# Designing a minibinder against NusB

The target is NusB, a transcription antitermination protein, here from a candidate division WOR-3 bacterium. Its site is mostly helical and mixes hydrophobic side chains with charged and polar ones.

Target sequence: MGIAESRRVARELALMVVYCSKVKERLKARDCEKEVLSLLDEEDLQISKVDEEAKRFYKKLIDAYEEHKDKALELIGQHLERWEIERMNPLDLAILELGVCELLGIGDVTYKVTISEAVNLAKKFSSNRAPLLVNAVMDSIAKTLGLAQ

Starting binder, 63 residues: MARLNLDRASLRRFLDNPDDETLEALARDSGMTVDEVIAAIRAYGGDDAYSRDFRRLLRIVIR

Structure prediction before any mutation:
Amino acid sequence: MGIAESRRVARELALMVVYCSKVKERLKARDCEKEVLSLLDEEDLQISKVDEEAKRFYKKLIDAYEEHKDKALELIGQHLERWEIERMNPLDLAILELGVCELLGIGDVTYKVTISEAVNLAKKFSSNRAPLLVNAVMDSIAKTLGLAQ
Amino acid sequence: MARLNLDRASLRRFLDNPDDETLEALARDSGMTVDEVIAAIRAYGGDDAYSRDFRRLLRIVIR
Repeated sequence: MGIAESRRVARELALMVVYCSKVKERLKARDCEKEVLSLLDEEDLQISKVDEEAKRFYKKLIDAYEEHKDKALELIGQHLERWEIERMNPLDLAILELGVCELLGIGDVTYKVTISEAVNLAKKFSSNRAPLLVNAVMDSIAKTLGLAQ
Repeated sequence: MARLNLDRASLRRFLDNPDDETLEALARDSGMTVDEVIAAIRAYGGDDAYSRDFRRLLRIVIR
């Protein structure tokens, strides 16, 4: 398995953890890890795809999320219309938070790759309209952060 | 899962084996129509209550 595929697996795991923390409001991402690990034995999450690079990148994603989530939420709120914020479901918000935290705290890939992978998560797990929203919001945030020169 | 106004036991059975029978049982046990059940599940982010990938996410939160 190549590095890119390992990192996609890591992003999927991190998304499950972040989504759990958004839905179970009182749980932090690290507390949700136990819930996600119980799914590693199920066919839907192919356990053979969680190699050492996936584990390393997953840890970086969760650490960045814990460090930057408040700033990420602030940026997301600044780049959405009020009515979009009110209609935001927890899955799309988790995808955005995870992606923006990667932009803020992880330099392993370019911002374009980070955005593309967040869009891929939206395509895989969320609605048909979610990829467009994720792309637009993250591209706008990347410009604000000076990443898109 | 206080905000997901669905019967938890029936929801677990549906997520474990999604078909018309488990969906109809979930609706009945929750006091909802099938369409209302689908809408309630979609509030958590999925387009399709039968989506394998979204069902994985929901299984996390109903534990």

Every structure and outcome here is computed, and none is measured. Each candidate makes a few replacements in the parent, the best design so far, and is compared with it.

## The binder's fourth helix

What do Arg52Lys, Leu57Phe and Ile60Tyr do together? In the parent, Arg52 has no lasting contact, Leu57 lies among the target's Met16, Tyr19, Leu91 and Phe125, and Ile60 meets its Met16, Cys20 and Leu39. The candidate is predicted to be very damaging, and no reliable bound position emerges. Aromatic rings may be too bulky for these hydrophobic spaces.

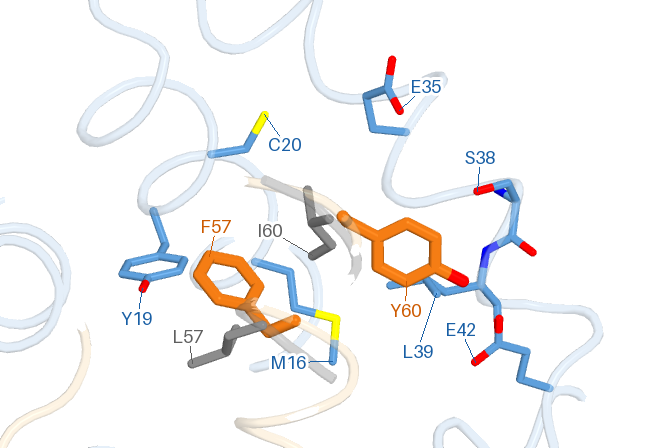
Ile60Tyr and Leu57Phe, overlaid on the parent's pose, with old side chains gray, new ones orange, and target residues including Met16, Tyr19 and Leu39 blue. The close-ups each come from a single predicted structure, whose polar contacts are dashed; the text goes by what most predictions agree on, which may be fewer bonds.

How do Asp53Ala and Val61Glu fare? Asp53 rests against NusB's Lys124 and Phe125, and Val61 against its Tyr19 and Val23. Predicted affinity decreases sharply, leaving the binder's placement uncertain. A charge on a hydrophobic surface is a likely cost, as is alanine's shorter reach.

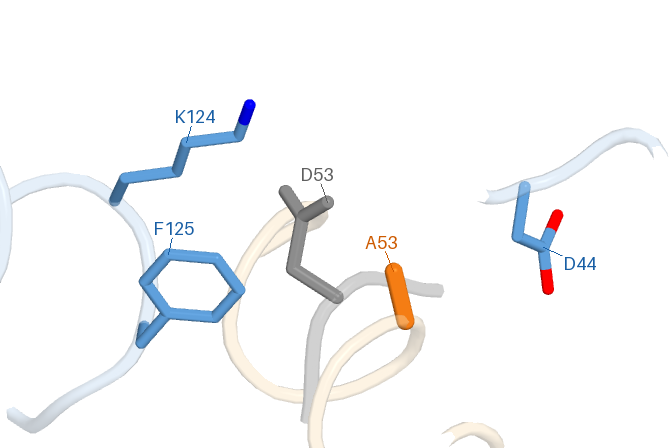
Asp53Ala, overlaid on the parent's pose, with target Asp44, Lys124 and Phe125.

What about Arg52Val, Val61Met and Arg63Lys? Arg52 has no steady partner, Val61 touches target Tyr19 and Val23, and Arg63 hydrogen-bonds to target Ser38 and forms a salt bridge with Glu42. The set is predicted to weaken binding greatly. Without a trustworthy complex the reasons are tentative: methionine may crowd valine's place, and lysine keeps arginine's charge but lacks its broad hydrogen-bonding head.

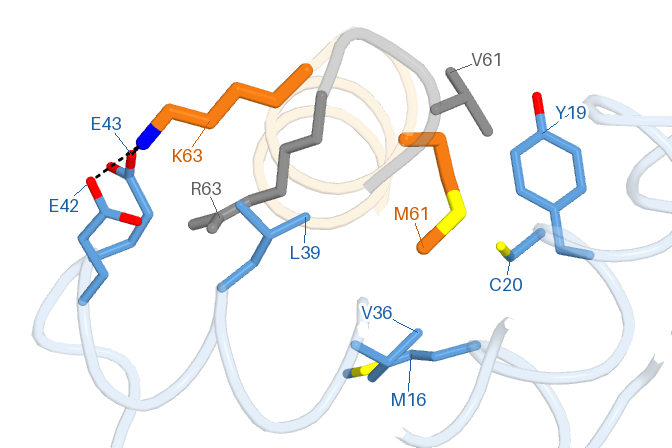
Arg63Lys and Val61Met, with target residues including Tyr19, Leu39 and Glu42.

What happens when Val61Glu is paired with Arg52Tyr? Of the old residues, only the valine holds on to NusB, at Tyr19 and Val23. This pair is predicted to be very harmful, with no dependable docking. Glutamate at 61 now appears in two heavy losses, suggesting that this patch disfavors charge, though neither candidate isolates it.

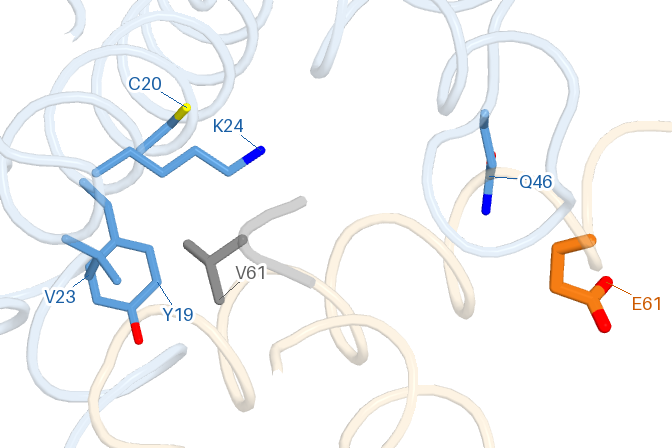
Val61Glu, overlaid on the parent's pose, with target Tyr19, Val23 and Lys24.

How does the binder respond to Arg52Phe and Asp53Glu? Arg52 makes no regular contact, while Asp53 lies against target Lys124 and Phe125. The replacements are expected to reduce affinity severely, and the new contacts cannot be established. Glutamate may be too long here. However, every candidate so far that alters Arg52 fares badly, so an indirect role for it remains possible.

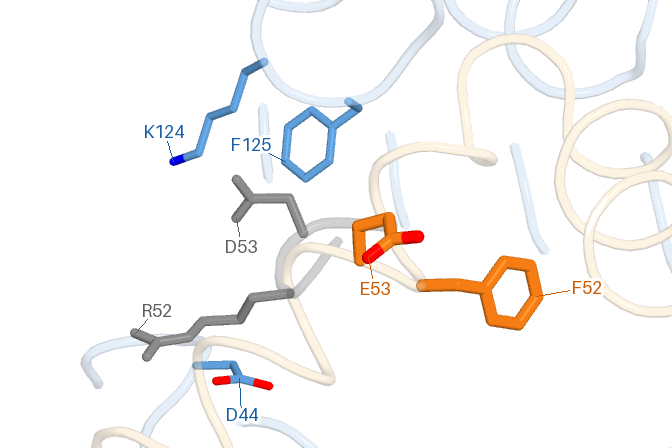
Asp53Glu and Arg52Phe, overlaid on the parent's pose, with target Asp44, Lys124 and Phe125.

## The third helix, the loops and the neighboring helical face

What follows from Tyr44Val, Arg56Ile and Arg59Met? Tyr44 touches target Val23 and hydrogen-bonds through its backbone to Tyr19. Arg56 reaches NusB's Leu45 and the backbone of its Asp44, while Arg59 grazes its Leu39 and Glu42. Predicted affinity decreases, and the bound arrangement becomes unclear. Removing both arginines near an acidic stretch may matter, as may valine's poor fit in helices.

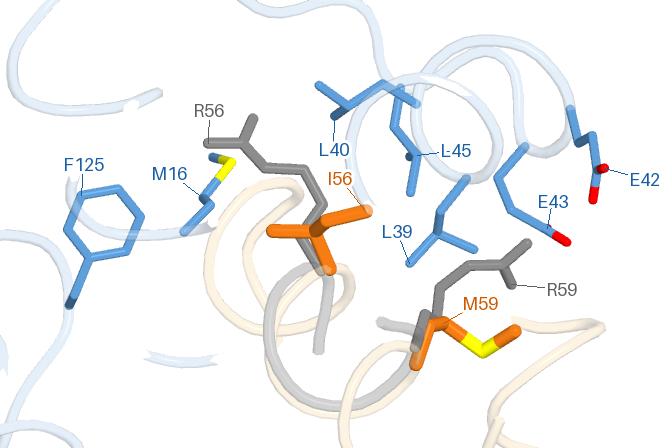
Arg56Ile and Arg59Met, with target residues including Leu39, Glu42, Glu43 and Leu45.

And Tyr44Glu, Arg56Ser and Leu57Gln? The old side chains contact, respectively, the target's Val23, its Leu45, and its hydrophobic cluster around Met16 and Phe125. The combination is predicted to be highly damaging, and no convincing complex forms. Polar groups at 44 and 57 probably give up favorable interactions with water for little in return.

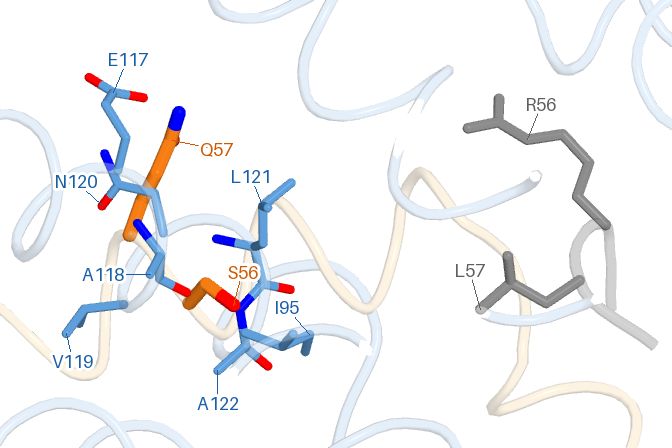
Leu57Gln and Arg56Ser, overlaid on the parent's pose, with target residues including Ile95, Glu117 and Leu121.

What is the effect of Ala43Arg and Asp47Glu? Ala43 brushes target Asn89 and Pro90, while Asp47, in a loop, touches target Ser127 and hydrogen-bonds to the backbone of Asn128. The pair is predicted to be harmless but brings no clear gain, so the parent stays. Arg43 remains marginal, and Glu47 keeps the old contacts while adding packing and a hydrogen bond with Asn128. Binder Arg56 and Arg63 gain salt bridges to target Glu43 and Glu35, respectively. Competition from water may limit the value of these polar contacts.

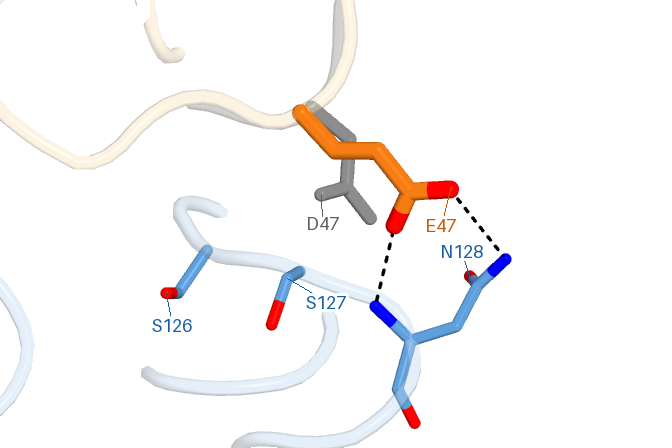
Asp47Glu, with target Ser126, Ser127 and Asn128.

Where do Ala2Pro, Asn17Glu and Tyr44His lead? The first two positions sit in loops without stable target contacts, whereas Tyr44 engages NusB's Tyr19 and Val23. This candidate is predicted to weaken binding and cannot be placed with confidence. The smaller, more polar histidine may cover Val23 poorly, though the loop replacements could contribute.

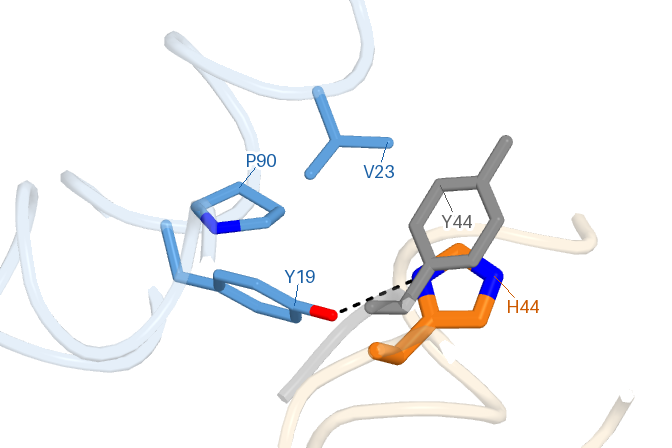
Tyr44His, with target Tyr19, Val23 and Pro90.

What comes of Leu57Tyr, Arg59Lys and Arg63Lys? Leu57 occupies the hydrophobic cluster, Arg59 skims target Leu39 and Glu42, and Arg63 bonds to target Ser38 and Glu42. Predicted affinity decreases steeply, with no credible binding geometry. As with phenylalanine, a rigid ring at 57 is a plausible cause, although Arg63Lys also features in an earlier loss.

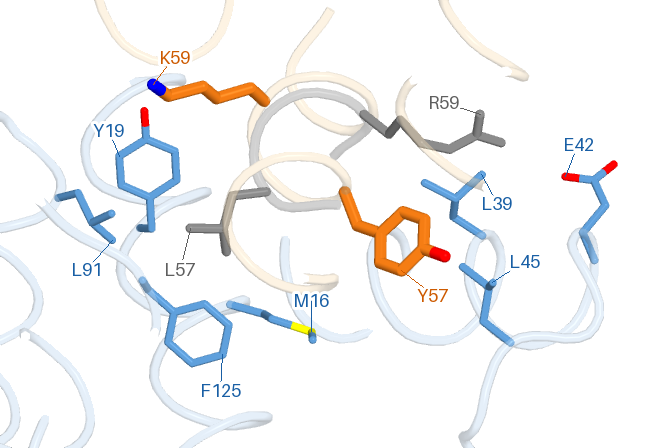
Leu57Tyr and Arg59Lys, with target residues including Met16, Tyr19, Glu42 and Phe125.

How do Tyr44Leu and Arg63Tyr compare with the parent? There, Tyr44 meets target Tyr19 and Val23, and Arg63 meets target Ser38 and Glu42. They are predicted to be tolerated, with affinity about unchanged, and are not carried forward. Leu44 keeps the backbone bond to Tyr19 without packing against Val23, and Tyr63 lies along target Leu39 and Glu42, hydrogen-bonding to the latter. Binder Gly45 loses its bond to target Ser126. The new packing may offset these losses, and the salt bridge seems replaceable.

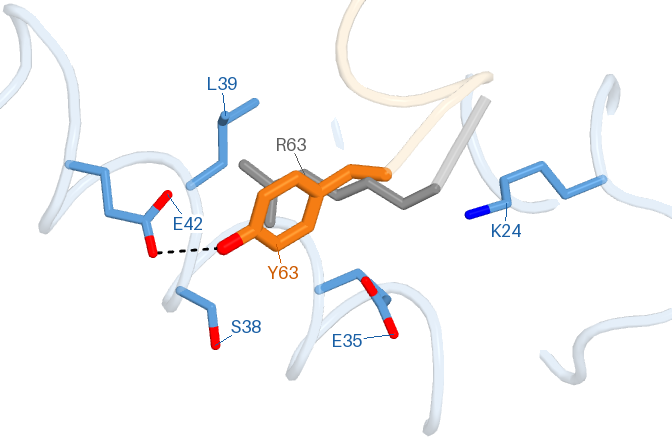
Arg63Tyr, with target residues including Ser38, Leu39 and Glu42.

## The hydrophobic cluster and its surroundings

What do Phe54Leu and Leu58Ile change? Both sit in the fourth helix, where Phe54 leans on target Leu91 and Leu58 only just reaches target Tyr19. They are expected to reduce affinity greatly, and the binder's position is unresolved. Such modest original contacts do not explain so large a loss; altered packing within the binder is one possibility.

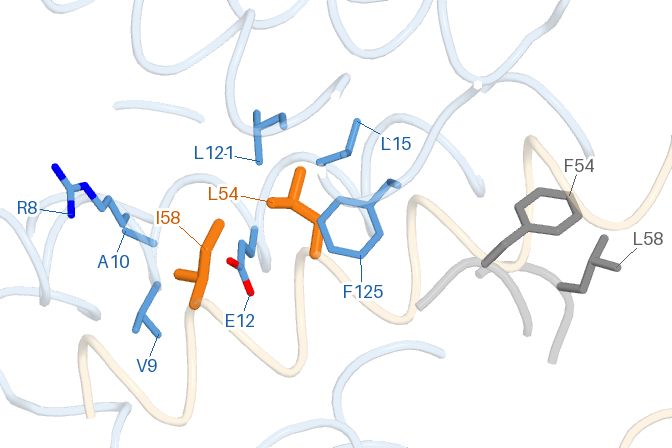
Phe54Leu and Leu58Ile, overlaid on the parent's pose, with target residues including Glu12, Leu15 and Phe125.

What happens with Ala2Trp and Arg56Thr? Ala2 has no regular partner, and Arg56 contacts target Asp44 and Leu45 but lies close to the similarly charged Lys124. The pair is predicted to be helpful, and this candidate becomes the parent. Trp2 settles against target Pro90, Thr56 lightly touches target Met16, Leu39 and Leu45, and binder Arg63 gains a salt bridge to Glu35. Tryptophan's broad ring suits proline, and charge repulsion may also ease. Still, candidates with isoleucine or serine at 56 fare poorly, so removing arginine guarantees nothing.

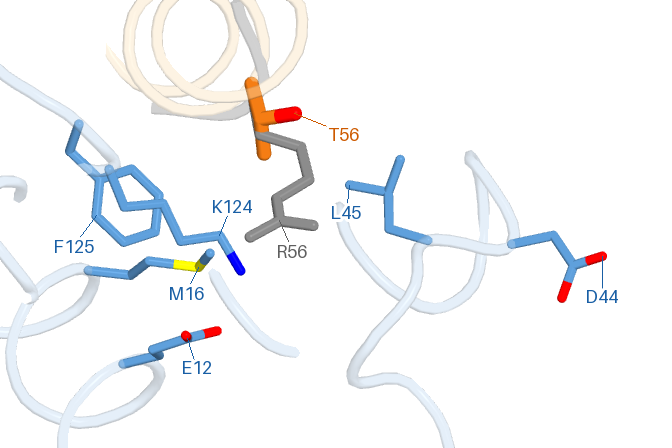
Arg56Thr, with target residues including Met16, Asp44, Leu45 and Lys124.

What about Phe54Gln and Leu57Met? Both old residues touch target Leu91, and Leu57 also meets Met16, Tyr19 and Phe125. Predicted affinity increases, and both replacements are kept. Gln54 rests on target Phe125 and hydrogen-bonds to the backbone of Ser126, which loses its bond with binder Gly45. Met57 contacts NusB's Leu15, Met16, Tyr19 and Phe125. Farther along, binder Ile60, Val61 and Arg63 gain contacts with target Tyr19, Lys24 and Glu35, respectively. Flexible, nonpolar methionine may fit where rings or an amide do not, while glutamine at 54 offers a bond that leucine cannot.

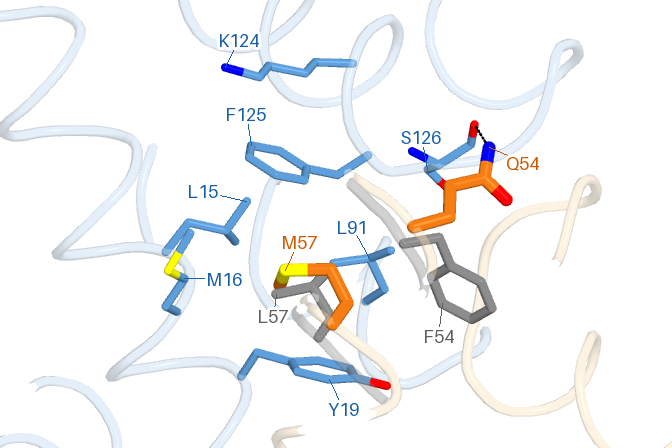
Leu57Met and Phe54Gln, with target residues including Met16, Tyr19, Phe125 and Ser126.

How do Thr22Ser, Tyr44Met and Tyr50Arg fare? Thr22, in the second helix, and Tyr50, in a loop, lack persistent contacts, while Tyr44 meets target Tyr19 and Val23. The set is expected to enhance affinity and yields the new parent. Met44 preserves tyrosine's contacts, and Ser22 and Arg50 remain unengaged. Binder Trp2 adds a hydrogen bond to the backbone of target Met88, and Met57 reaches Leu91, but binder Asp47 loses its bond to Asn128. A subtle reseating may be responsible, though no single replacement can be credited.

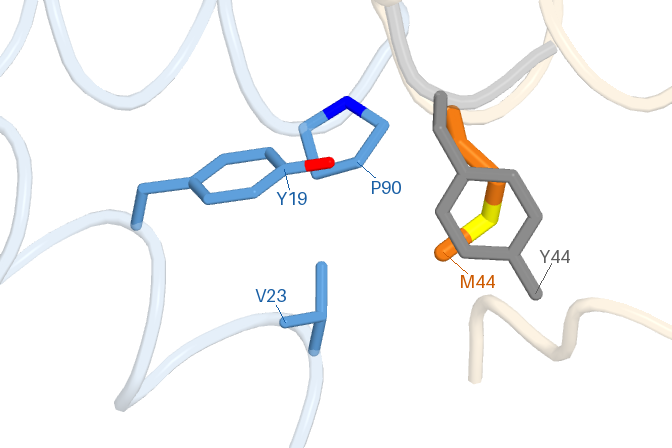
Tyr44Met, with target Tyr19, Val23 and Pro90.

What do Asp7Asn and Asn17Asp do? Neither loop residue has a steady hold on NusB. The exchange is predicted to be neutral, and the parent is retained. The new residues are just as detached, which probably explains why moving a negative charge between them matters little.

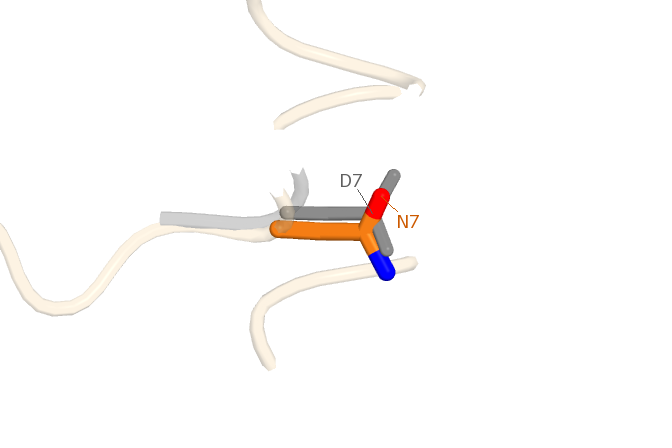
Asp7Asn, with no target residue close enough to be drawn.

## The interface as a whole

The best design carries Ala2Trp, Thr22Ser, Tyr44Met, Tyr50Arg, Phe54Gln, Arg56Thr and Leu57Met. It is predicted to bind far better than the starting binder, through a confidently modelled interface.

Its sequence: MWRLNLDRASLRRFLDNPDDESLEALARDSGMTVDEVIAAIRAMGGDDARSRDQRTMLRIVIR

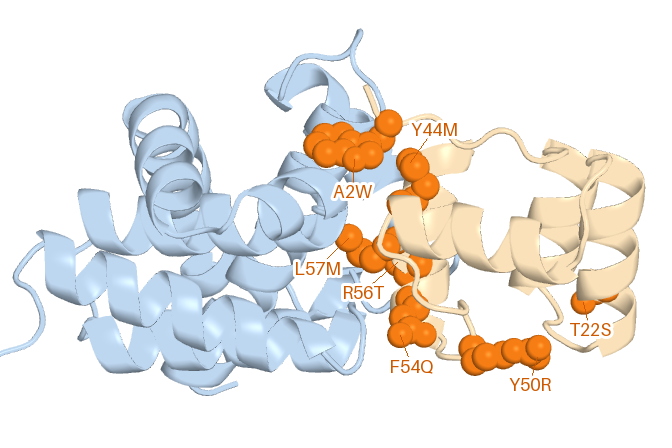
The whole final complex, with the target pale blue, the binder pale orange, and side chains that differ from the start as orange spheres.

What, then, does NusB want from a binder? The predictions favor a helix that presents nonaromatic, hydrophobic side chains: Met57 against the target's Met16, Tyr19, Leu91 and Phe125, Ile60 against its Met16, Tyr19 and Cys20, and Val61 against its Tyr19 and Val23. Beside them, binder position 44 accepts methionine, tyrosine or leucine.

Around this center, they favor a broad ring at binder position 2 against target Pro90, a short Asp53 beside target Lys124, and a hydrogen-bonding Gln54 at target Ser126. Binder Arg59 and Arg63 complement NusB's acidic Glu35, Glu42 and Glu43, although tyrosine is tolerated at 63.

The predictions argue against rings at binder positions 57 and 60, glutamine at 57, glutamate or methionine at 61, and valine, glutamate or histidine at 44. They also suggest caution in replacing Arg52 or Asp53, or in using lysine at 63. Because every candidate combines replacements, these preferences are inferences from patterns across the candidates.